Designing a minibinder for an ERAP1-like protein of Dictyocaulus viviparus

The starting design is a 77-residue minibinder that lays two helices across a mostly helical, largely hydrophobic face of its target, the ERAP1-like C-terminal domain-containing protein of Dictyocaulus viviparus. The target sequence may be just one domain of that protein. Every structure and every verdict on binding here is computed, and none has been measured.

Target sequence: MEGGDKFEQLFEEEVMAKCNKDNDVASQCVNIAAPLRPLAYCYGVKKGGQEAFDKVLQFYSIEKVQVEKSYLLKALGCSNDAGTLKSLLLLSLNRTASVIRPQDTSVVFRSVSKNPVGLKFMFSFLMEKARYIMGRFRAIQLLFFFG

Starting binder sequence: MSIKELKKEIKKNSKFLKELQKDLKEKEKLLKEKGHKMSKEQVKELKDIIQELKNSIEFMKFLIEFLKEQLAKAEAQ

The two are predicted to dock like this:
């Protein structure tokens, strides 16, 4: 289906060209019919590189309408750059930066795992993180036991 | 990853998840019952450990779910 190019075009025209200010709110600015927004955001991020990713992240960070915030969040996982997807996973775990809400971390992980680019590295990424968690847990237990 | 290896990993990580959950409950009880005897720095450190445990539990739940999904796919082959 040629729909991917259509959705990318909608994103370029209605988001990147018209809602390009740092304080634009997706639910207030974006003139795309609600049923089409999830695909427009996803294909926009998939095709638009870092600039599109950063725009959708900015939208997510200030969006107050929860269904729109969910569309924007899921679209971040549509990137076709493995480095961007790894950074997104790490960002979702970063409680100091607080860019991704704690309740949204699982959505990021599921969205990245459904992406063919993300799936290629997901197993090794998850297993490495699990080994780190296990090692840190054992170390903390030893400190608590002896100290 | 083979079916045998997936089953082994699910078992191992599920056991670890239960250890994390047990430790979280112990640390929350400690903070509630003994927190008033701790310095402000010790309370902060304990709260940070509790938050880290919560984050690790959420991650391990996703990992186990992901492994089970991979296992189901492999068994359907």
């Amino acid at each position: 289906m040629e729909g991917g190019d259509k959705f990318e075009q909608l994103f370029e025209e209605e988001v990147m060209a018209k809602c390009n200010k740092d304080n634009d709110v997706a639910s207030q600015c974006v003139n795309i019919a609600a049923p089409l927004r999830p695909l427009a955001y996803c294909y926009g991020v998939k095709k638009g590189g870092q600039e599109a990713f950063d725009k959708v992240l900015q939208f997510y960070s200030i969006e107050k309408v929860q269904v729109e915030k969910s569309y924007l969040l899921k679209a971040l996982g549509c990137s076709n750059d493995a480095g961007t997807l790894k950074s997104l996973l790490l960002l979702s775990l970063n409680r100091t930066a607080s860019v991704i809400r704690p309740q949204d971390t699982s959505v990021v992980f599921r969205s990245v795992s459904k992406n063919p680019v993300g799936l290629k590295f997901m197993f090794s990424f998850l297993m490495e993180k699990a080994r780190y968690i296990m090692g840190r847990f054992r170390a903390i237990q030893l400190l608590f036991f002896f100290g | 990853m083979s079916i045998k290896e997936l089953k082994k990993e699910i078992k191992k990580n599920s056991k670890f998840l239960k250890e994390l959950q047990k430790d979280l409950k112990e640390k929350e009880k400690l903070l509630k019952e003994k927190g008033h005897k701790m310095s402000k720095e010790q309370v902060k450190e304990l709260k940070d450990i509790i938050q880290e445990l919560k984050n690790s539990i959420e991650f391990m739940k996703f990992l186990i779910e992901f492994l089970k999904e991979q296992l189901a796919k492999a068994e359907a082959q």

The binder's second helix supplies most of the interface. Its Phe59, Phe62, Leu63, Phe66 and Leu67 cover a target patch that includes Phe109, Phe123 and Leu126, while Glu52 and Glu65 form salt bridges with the target's Arg136 and Arg110. From the first helix, Phe16 meets the target's Ile133, Met134 and Phe137, and Glu19 pairs with Arg138. Residues from both helices gather around the target's Phe144.

Below, residues numbered up to 77 belong to the binder and higher numbers to the target. Each mutant is made from, and compared with, the parent sequence, meaning the best design up to that point.

1. What does S56A, in the second helix, do? Predicted binding is about the same, and the parent sequence is kept. Alanine rests against the target's Ile133 just as serine does, and the binder's Gln70 picks up Phe123. The serine hydroxyl appears to add little beside this hydrophobic neighbor.

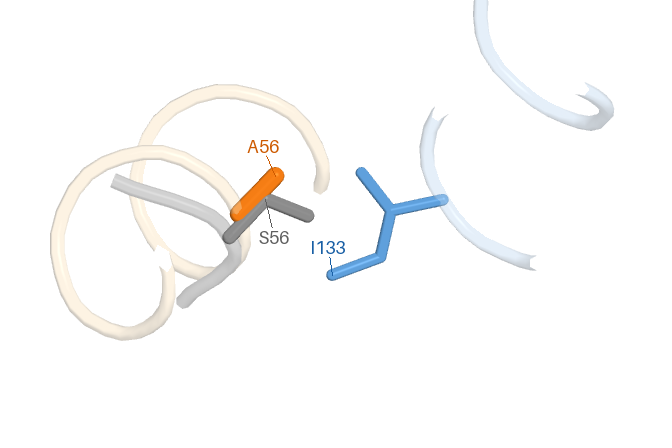
The S56A swap beside Ile133, with the old side chain in gray, the new one in orange and the target in blue. Throughout, dashed lines are the polar contacts of just the one model drawn; some don't hold up in repeat predictions, and the text doesn't count them.

2. How does F66L, late in the second helix, fare? This mutant is predicted to bind more weakly and is set aside. Phe66 lies among the target's Leu119, Met122, Phe123 and Leu126, whereas leucine reaches only Met122 and Phe123. The binder's Met1 also leaves Phe123, though Gln70 gains it. Leucine is hydrophobic too, but probably cannot cover as much of this patch as a broad ring.

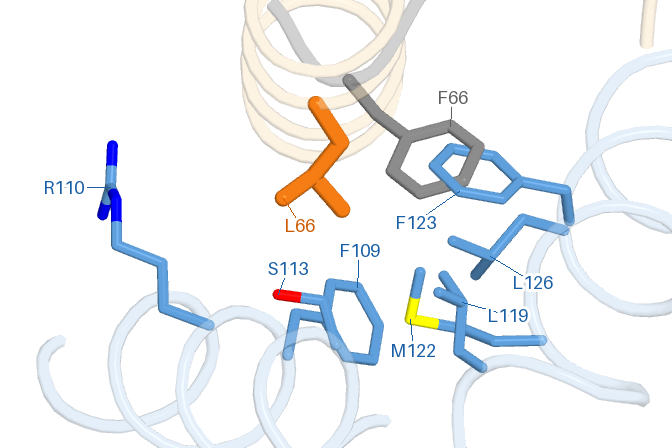
F66L with the target's Leu119, Met122, Phe123, Leu126 and nearby residues.

3. What about F66I at the same position? It is inferior by the score, so Phe66 stays. Isoleucine keeps the target's Phe123 and finds Phe109, but gives up Leu119, Met122 and Leu126, and the binder's Phe62 loses Arg110 and Leu126. New contacts elsewhere, including a salt bridge from Glu69 to Arg110, do not compensate. Again, a smaller aliphatic side chain seems a poor substitute for the ring.

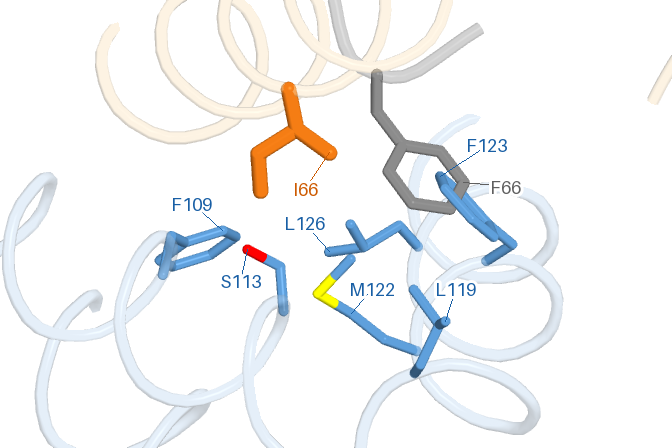
F66I among the target's Phe109, Leu119, Met122, Phe123 and Leu126.

4. What follows from N13H/S56A, one swap in each helix? The prediction hardly moves, and neither swap is adopted. Asn13 only grazes the target's Ala130, and histidine extends that faint contact to Met127 and Met134 without settling against them. Ala56 now just brushes Ile133, and Phe62 loses Arg110. Histidine apparently adds too little buried surface to matter.

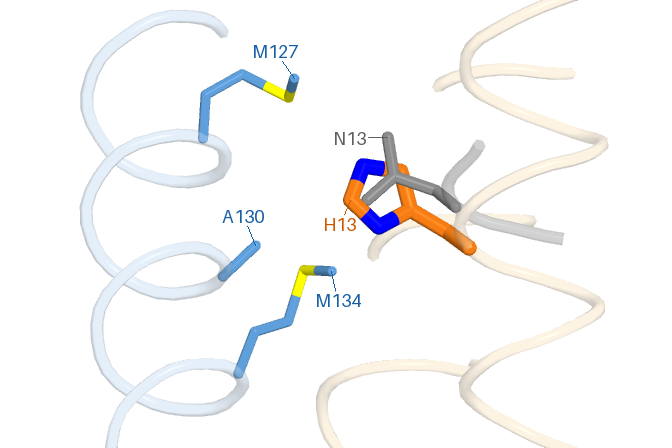
N13H near the target's Met127, Ala130 and Met134.

5. How does E52D, midway along the second helix, compare? It is level with the parent sequence by the score and is not retained. Glutamate both lies along the target's Arg136 and forms a salt bridge with it. The shorter aspartate keeps only the salt bridge, which suggests that the extra side-chain contact is dispensable.

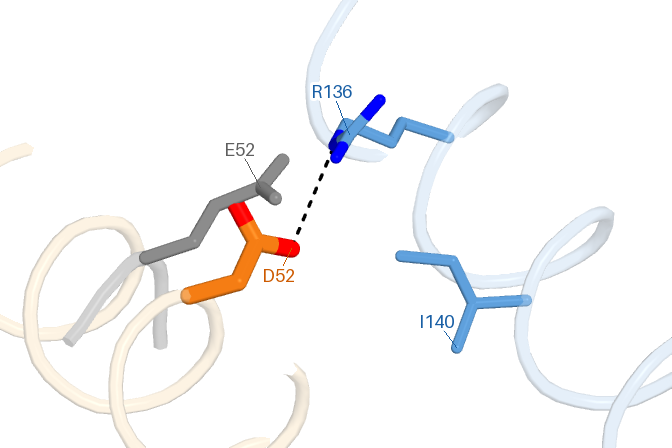
E52D with the target's Arg136 and Ile140.

6. What is the effect of L20A in the first helix? Binding is predicted to be essentially unchanged, and the parent sequence keeps its leucine. Leu20 leans on the target's Phe137, which alanine scarcely reaches, and the binder's Leu30 slips off Phe144. Phe16, Asp23 and Leu53 still surround Phe137, which may explain why the loss is tolerated.

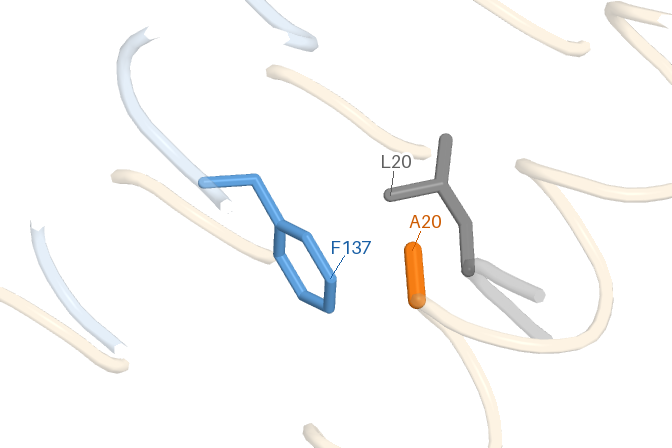
L20A next to the target's Phe137.

7. Does E9D, early in the first helix, alter anything? It makes no clear difference to predicted binding and is left behind. Glutamate lies against the target's Met127, while aspartate only skims it. At Arg110, the binder gains a salt bridge from Glu69 and loses contact through Phe62. The Met127 contact from position 9 seems to count for little.

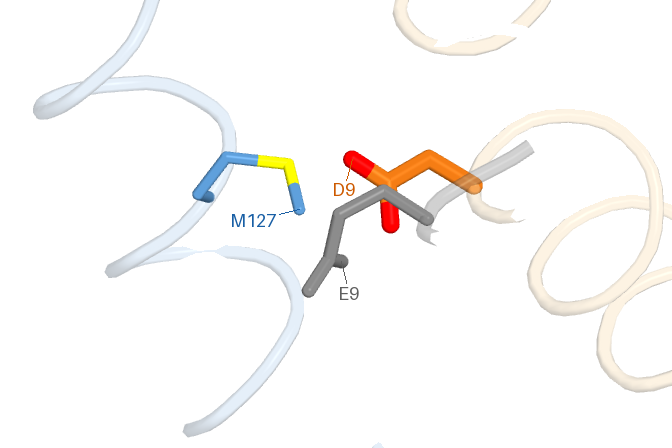
E9D beside the target's Met127.

8. What happens with M1W/F16I, at the N-terminus and in the first helix? The pair is predicted to diminish binding and is dropped. Tryptophan keeps Met1's contact with the target's Phe123 and adds Met127. Isoleucine, however, holds only Met134, where Phe16 also spans Ile133 and Phe137. The binder's Leu53 loses Phe137 too, and Glu9 loses Met127. Reduced cover around Phe137 is a plausible cause, but neither swap is tested alone.

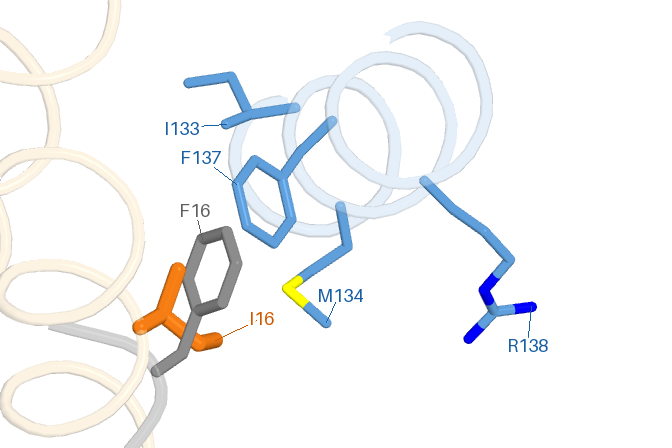
F16I with the target's Ile133, Met134, Phe137 and Arg138.

9. How does S56W/F66Y, both in the second helix, turn out? The mutant is far inferior by the score, and both swaps are discarded. Tryptophan spreads from the target's Ile133 to Leu93, Lys129 and Ala130, but tyrosine retains only Phe123 of Phe66's partners. Ile49 also loses Ile140, and Glu52 no longer lies along Arg136. The bulky indole may wedge the helix out of place, or the tyrosine hydroxyl may suit its hydrophobic surroundings poorly. This mutant cannot separate the two.

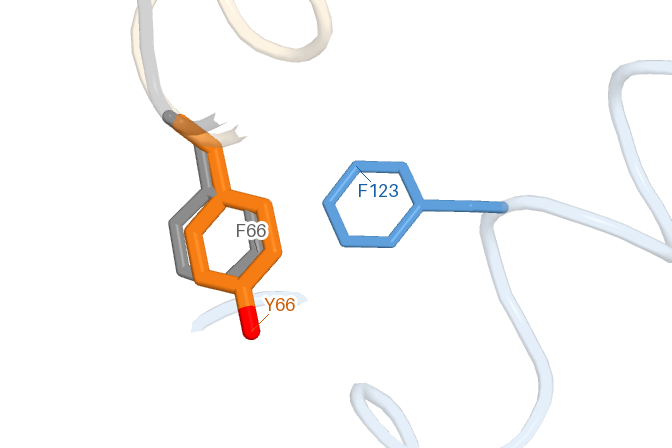
F66Y beside the target's Phe123, with the old binder laid onto the new pose.

10. Where does L67I, toward the end of the second helix, leave the design? Predicted binding stays much as it is, and the parent sequence carries on. Both isomers contact the target's Phe123, although the binder's distant Leu30 loses Phe144. Either branched hydrophobic side chain appears adequate here.

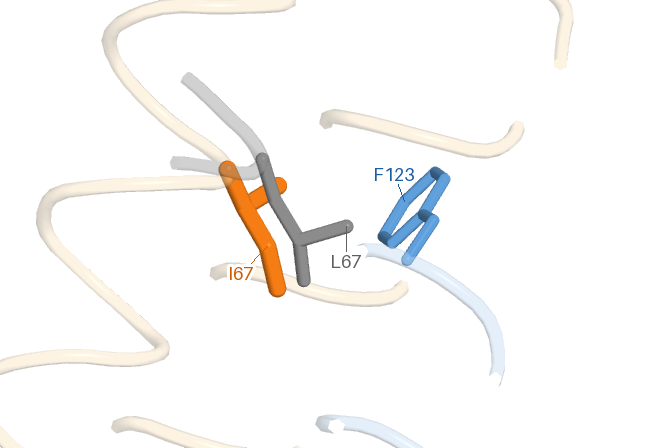
L67I next to the target's Phe123.

11. What comes of E52I/F66R in the second helix? It is predicted to bind much more weakly and goes no further. The complex cannot be modelled with confidence, so the new contacts are unknown. Isoleucine cannot form Glu52's salt bridge with the target's Arg136, and arginine brings a charge to the hydrophobic patch that Phe66 occupies. Either change, or both, could be responsible.

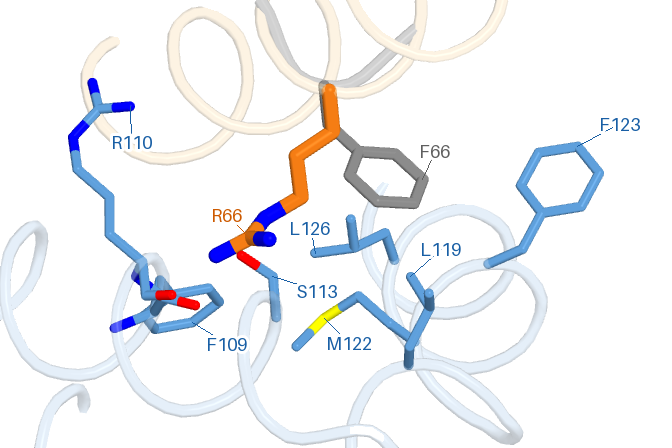
F66R laid onto the parent's pose, among the target's Arg110, Leu119, Met122, Phe123 and Leu126.

12. How does L63Y, also in the second helix, perform? The swap is predicted to diminish binding sharply, so Leu63 remains. Tyrosine keeps the leucine's contact with the target's Leu126 and adds Met127, but the binder shifts on the target. Phe16 comes away from Ile133 and Phe137, and Lys27 from Phe144. A long ring with a polar tip may not fit here without displacing the first helix.

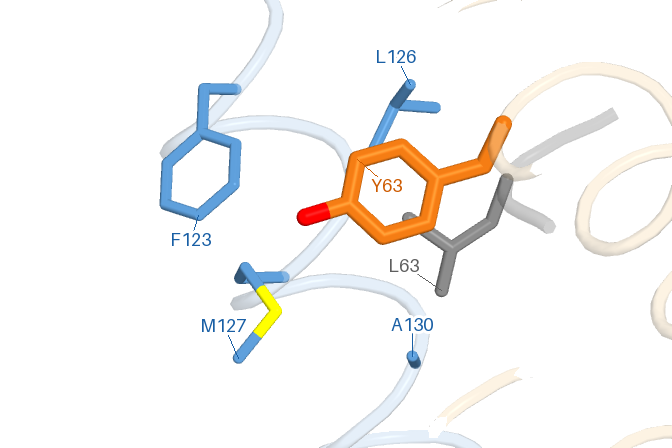
L63Y with the target's Phe123, Leu126, Met127 and Ala130.

13. What does E9M bring to the first helix? The score shows no real change, and the swap is not taken up. Methionine meets the target's Met127 as glutamate does. A hydrophobic side chain might look like the better partner, but it finds no additional contact, and this position appears indifferent to losing its charge.

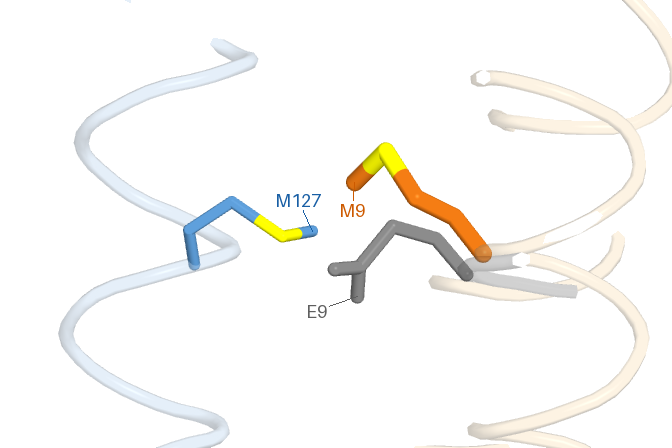
E9M beside the target's Met127.

14. What is the result of E58F/E69D in the second helix? This mutant is predicted to bind more tightly and becomes the parent sequence. Glu58 has no stable partner, whereas phenylalanine settles against the target's Leu93, Arg95, Pro102 and Thr105. The binder's Phe59 gains Leu93, Phe62 trades Arg110 and Leu126 for Thr105 and Ser106, and Phe66 loses Leu119. Position 69 has no lasting contact as either acid. The newly covered surface makes Phe58 the likelier source of the gain, though the swaps arrive together.

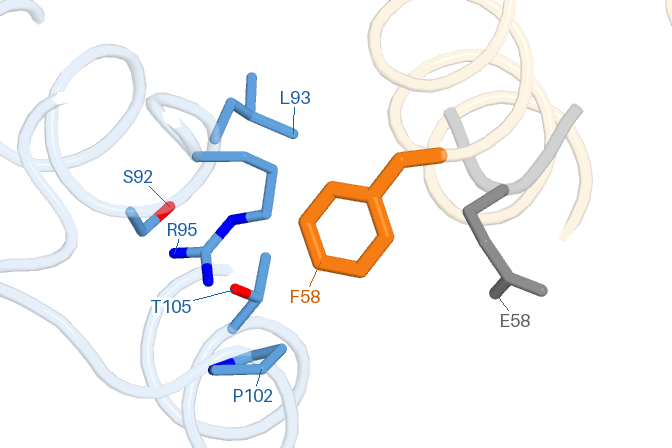
E58F with the target's Ser92, Leu93, Arg95, Pro102 and Thr105.

15. How does E9Q/K27M, both in the first helix, compare? Predicted binding holds steady, and neither swap is carried forward. Glutamine preserves the contact with the target's Met127, and methionine replaces lysine against Phe144. Lysine's hydrocarbon stem may already offer that ring much of what methionine can.

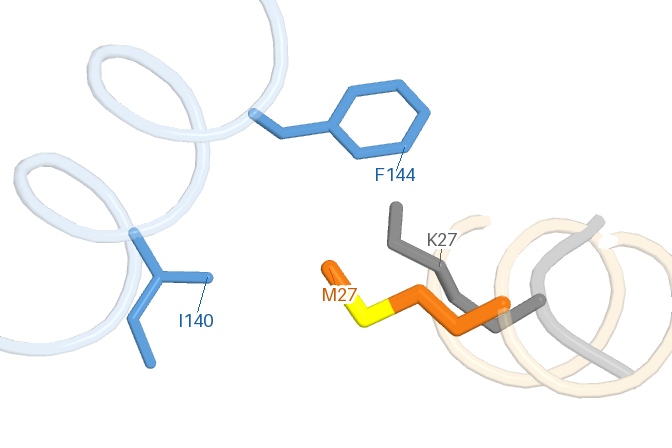
K27M near the target's Ile140 and Phe144.

16. What does Q42K do near the start of the second helix? It ties with the parent sequence by the score and is passed over. Glutamine makes no persistent contact, and lysine merely brushes the target's last residue, Gly147. This position seems too peripheral for the added charge to matter.

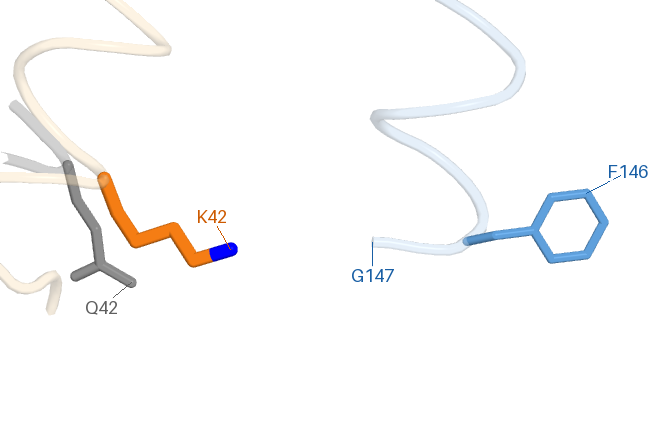
Q42K near the target's Phe146 and Gly147.

17. And what of Q42K/F58D? The combination is inferior by the score, so the parent sequence stands. Lys42 has no stable partner. Aspartate forms a salt bridge with the target's Arg95 but forfeits the ring's contacts with Leu93, Pro102 and Thr105. Since Q42K alone is neutral, the loss points to F58D. A probably exposed ion pair seems to be worth less here than an aromatic ring covering the patch.

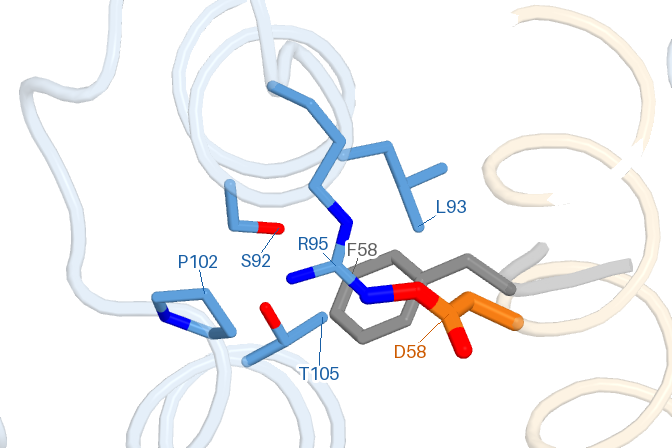
F58D with the target's Leu93, Arg95, Pro102 and Thr105.

18. How does L20A fare on the present parent sequence? This time it is predicted to boost binding, and it joins E58F/E69D in the new parent sequence. Alanine again only grazes the target's Phe137, where leucine makes firm contact. Elsewhere, the binder's Asn13 gains Met134 and Phe66 recovers Leu119. The local contacts do not explain the improvement. The smaller side chain may let the helices settle differently, and because the swap is neutral in mutant 6, any benefit seems to depend on the surrounding sequence.

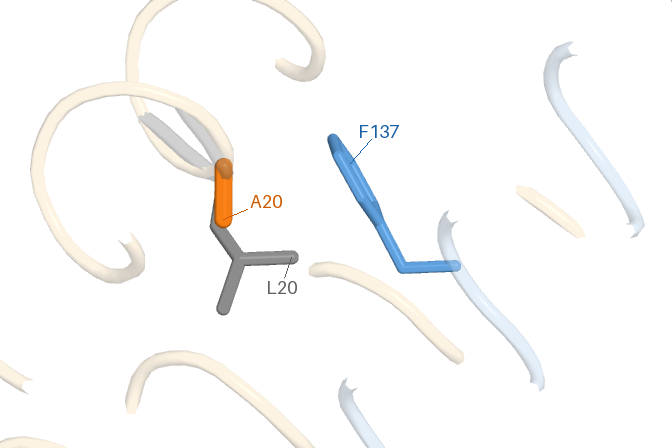
L20A next to the target's Phe137.

19. What happens with E9P/L63F, one swap in each helix? Binding is predicted to be about equal, and the parent sequence is retained. Proline keeps the target's Met127 and adds Phe123, while phenylalanine adds Ala130 to Leu63's partners, Leu126 and Met127. The binder's Met60 gains Ala130, Ile133 and Met134, but Leu6 and Gln70 lose Phe123 and Ile49 loses Phe144. Gains and losses may cancel. The contrast with L63Y hints that the hydroxyl is the trouble there, though the parent differs and a second swap is present.

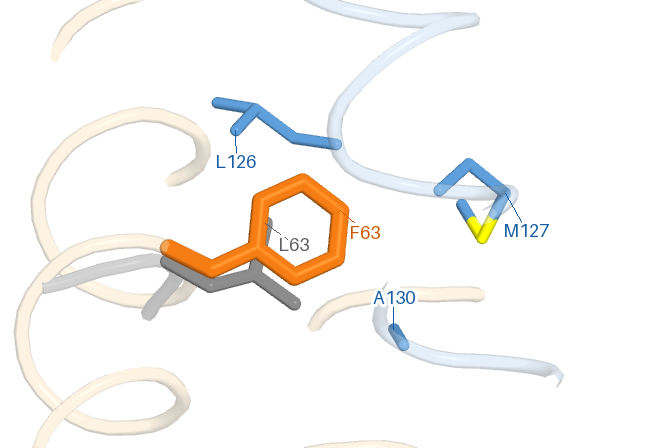
L63F with the target's Leu126, Met127 and Ala130.

The best design overall is mutant 18, which carries L20A/E58F/E69D. It is far superior to the starting design by the score, and its interface is modelled with confidence.

Final binder sequence: MSIKELKKEIKKNSKFLKEAQKDLKEKEKLLKEKGHKMSKEQVKELKDIIQELKNSIFFMKFLIEFLKDQLAKAEAQ

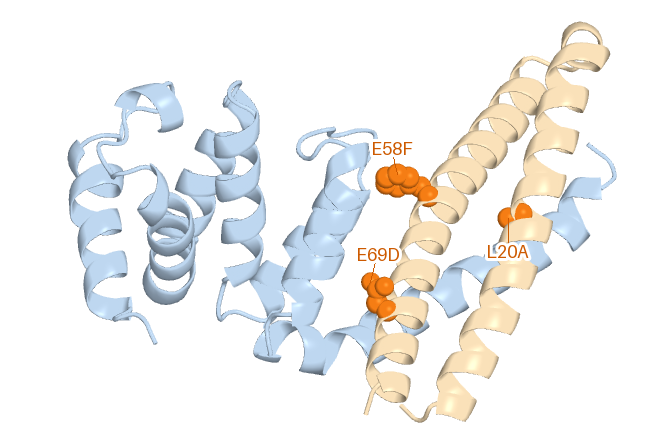
The final complex, with the target in pale blue, the binder in pale orange and the side chains changed by L20A/E58F/E69D as orange spheres.

For this target, the predictions favor a row of hydrophobic side chains on the binder's second helix. Phenylalanine suits position 66, over the target's Leu119, Met122, Phe123 and Leu126, and position 58, against Leu93, Arg95, Pro102 and Thr105. Phe59 and Phe62 fill the stretch between them, although neither is varied. Leucine serves at 63, and leucine or isoleucine at 67.

On the first helix, the predictions lean toward keeping Phe16 across the target's Ile133, Met134 and Phe137, with alanine at 20 once E58F/E69D is present. Acidic residues at 19, 52 and 65 pair with the target's Arg138, Arg136 and Arg110, and either acid works at 52. Position 56 accepts serine or alanine, while 9, 13, 27 and 42 tolerate the swaps tried without predicted gain.

The predictions disfavor leucine or isoleucine at 66, tyrosine at 63 and aspartate at 58. They also warn against M1W/F16I, S56W/F66Y and E52I/F66R, where the blame cannot be divided. Added bulk appears to pay when it covers unused target surface while leaving the rest of the binder seated.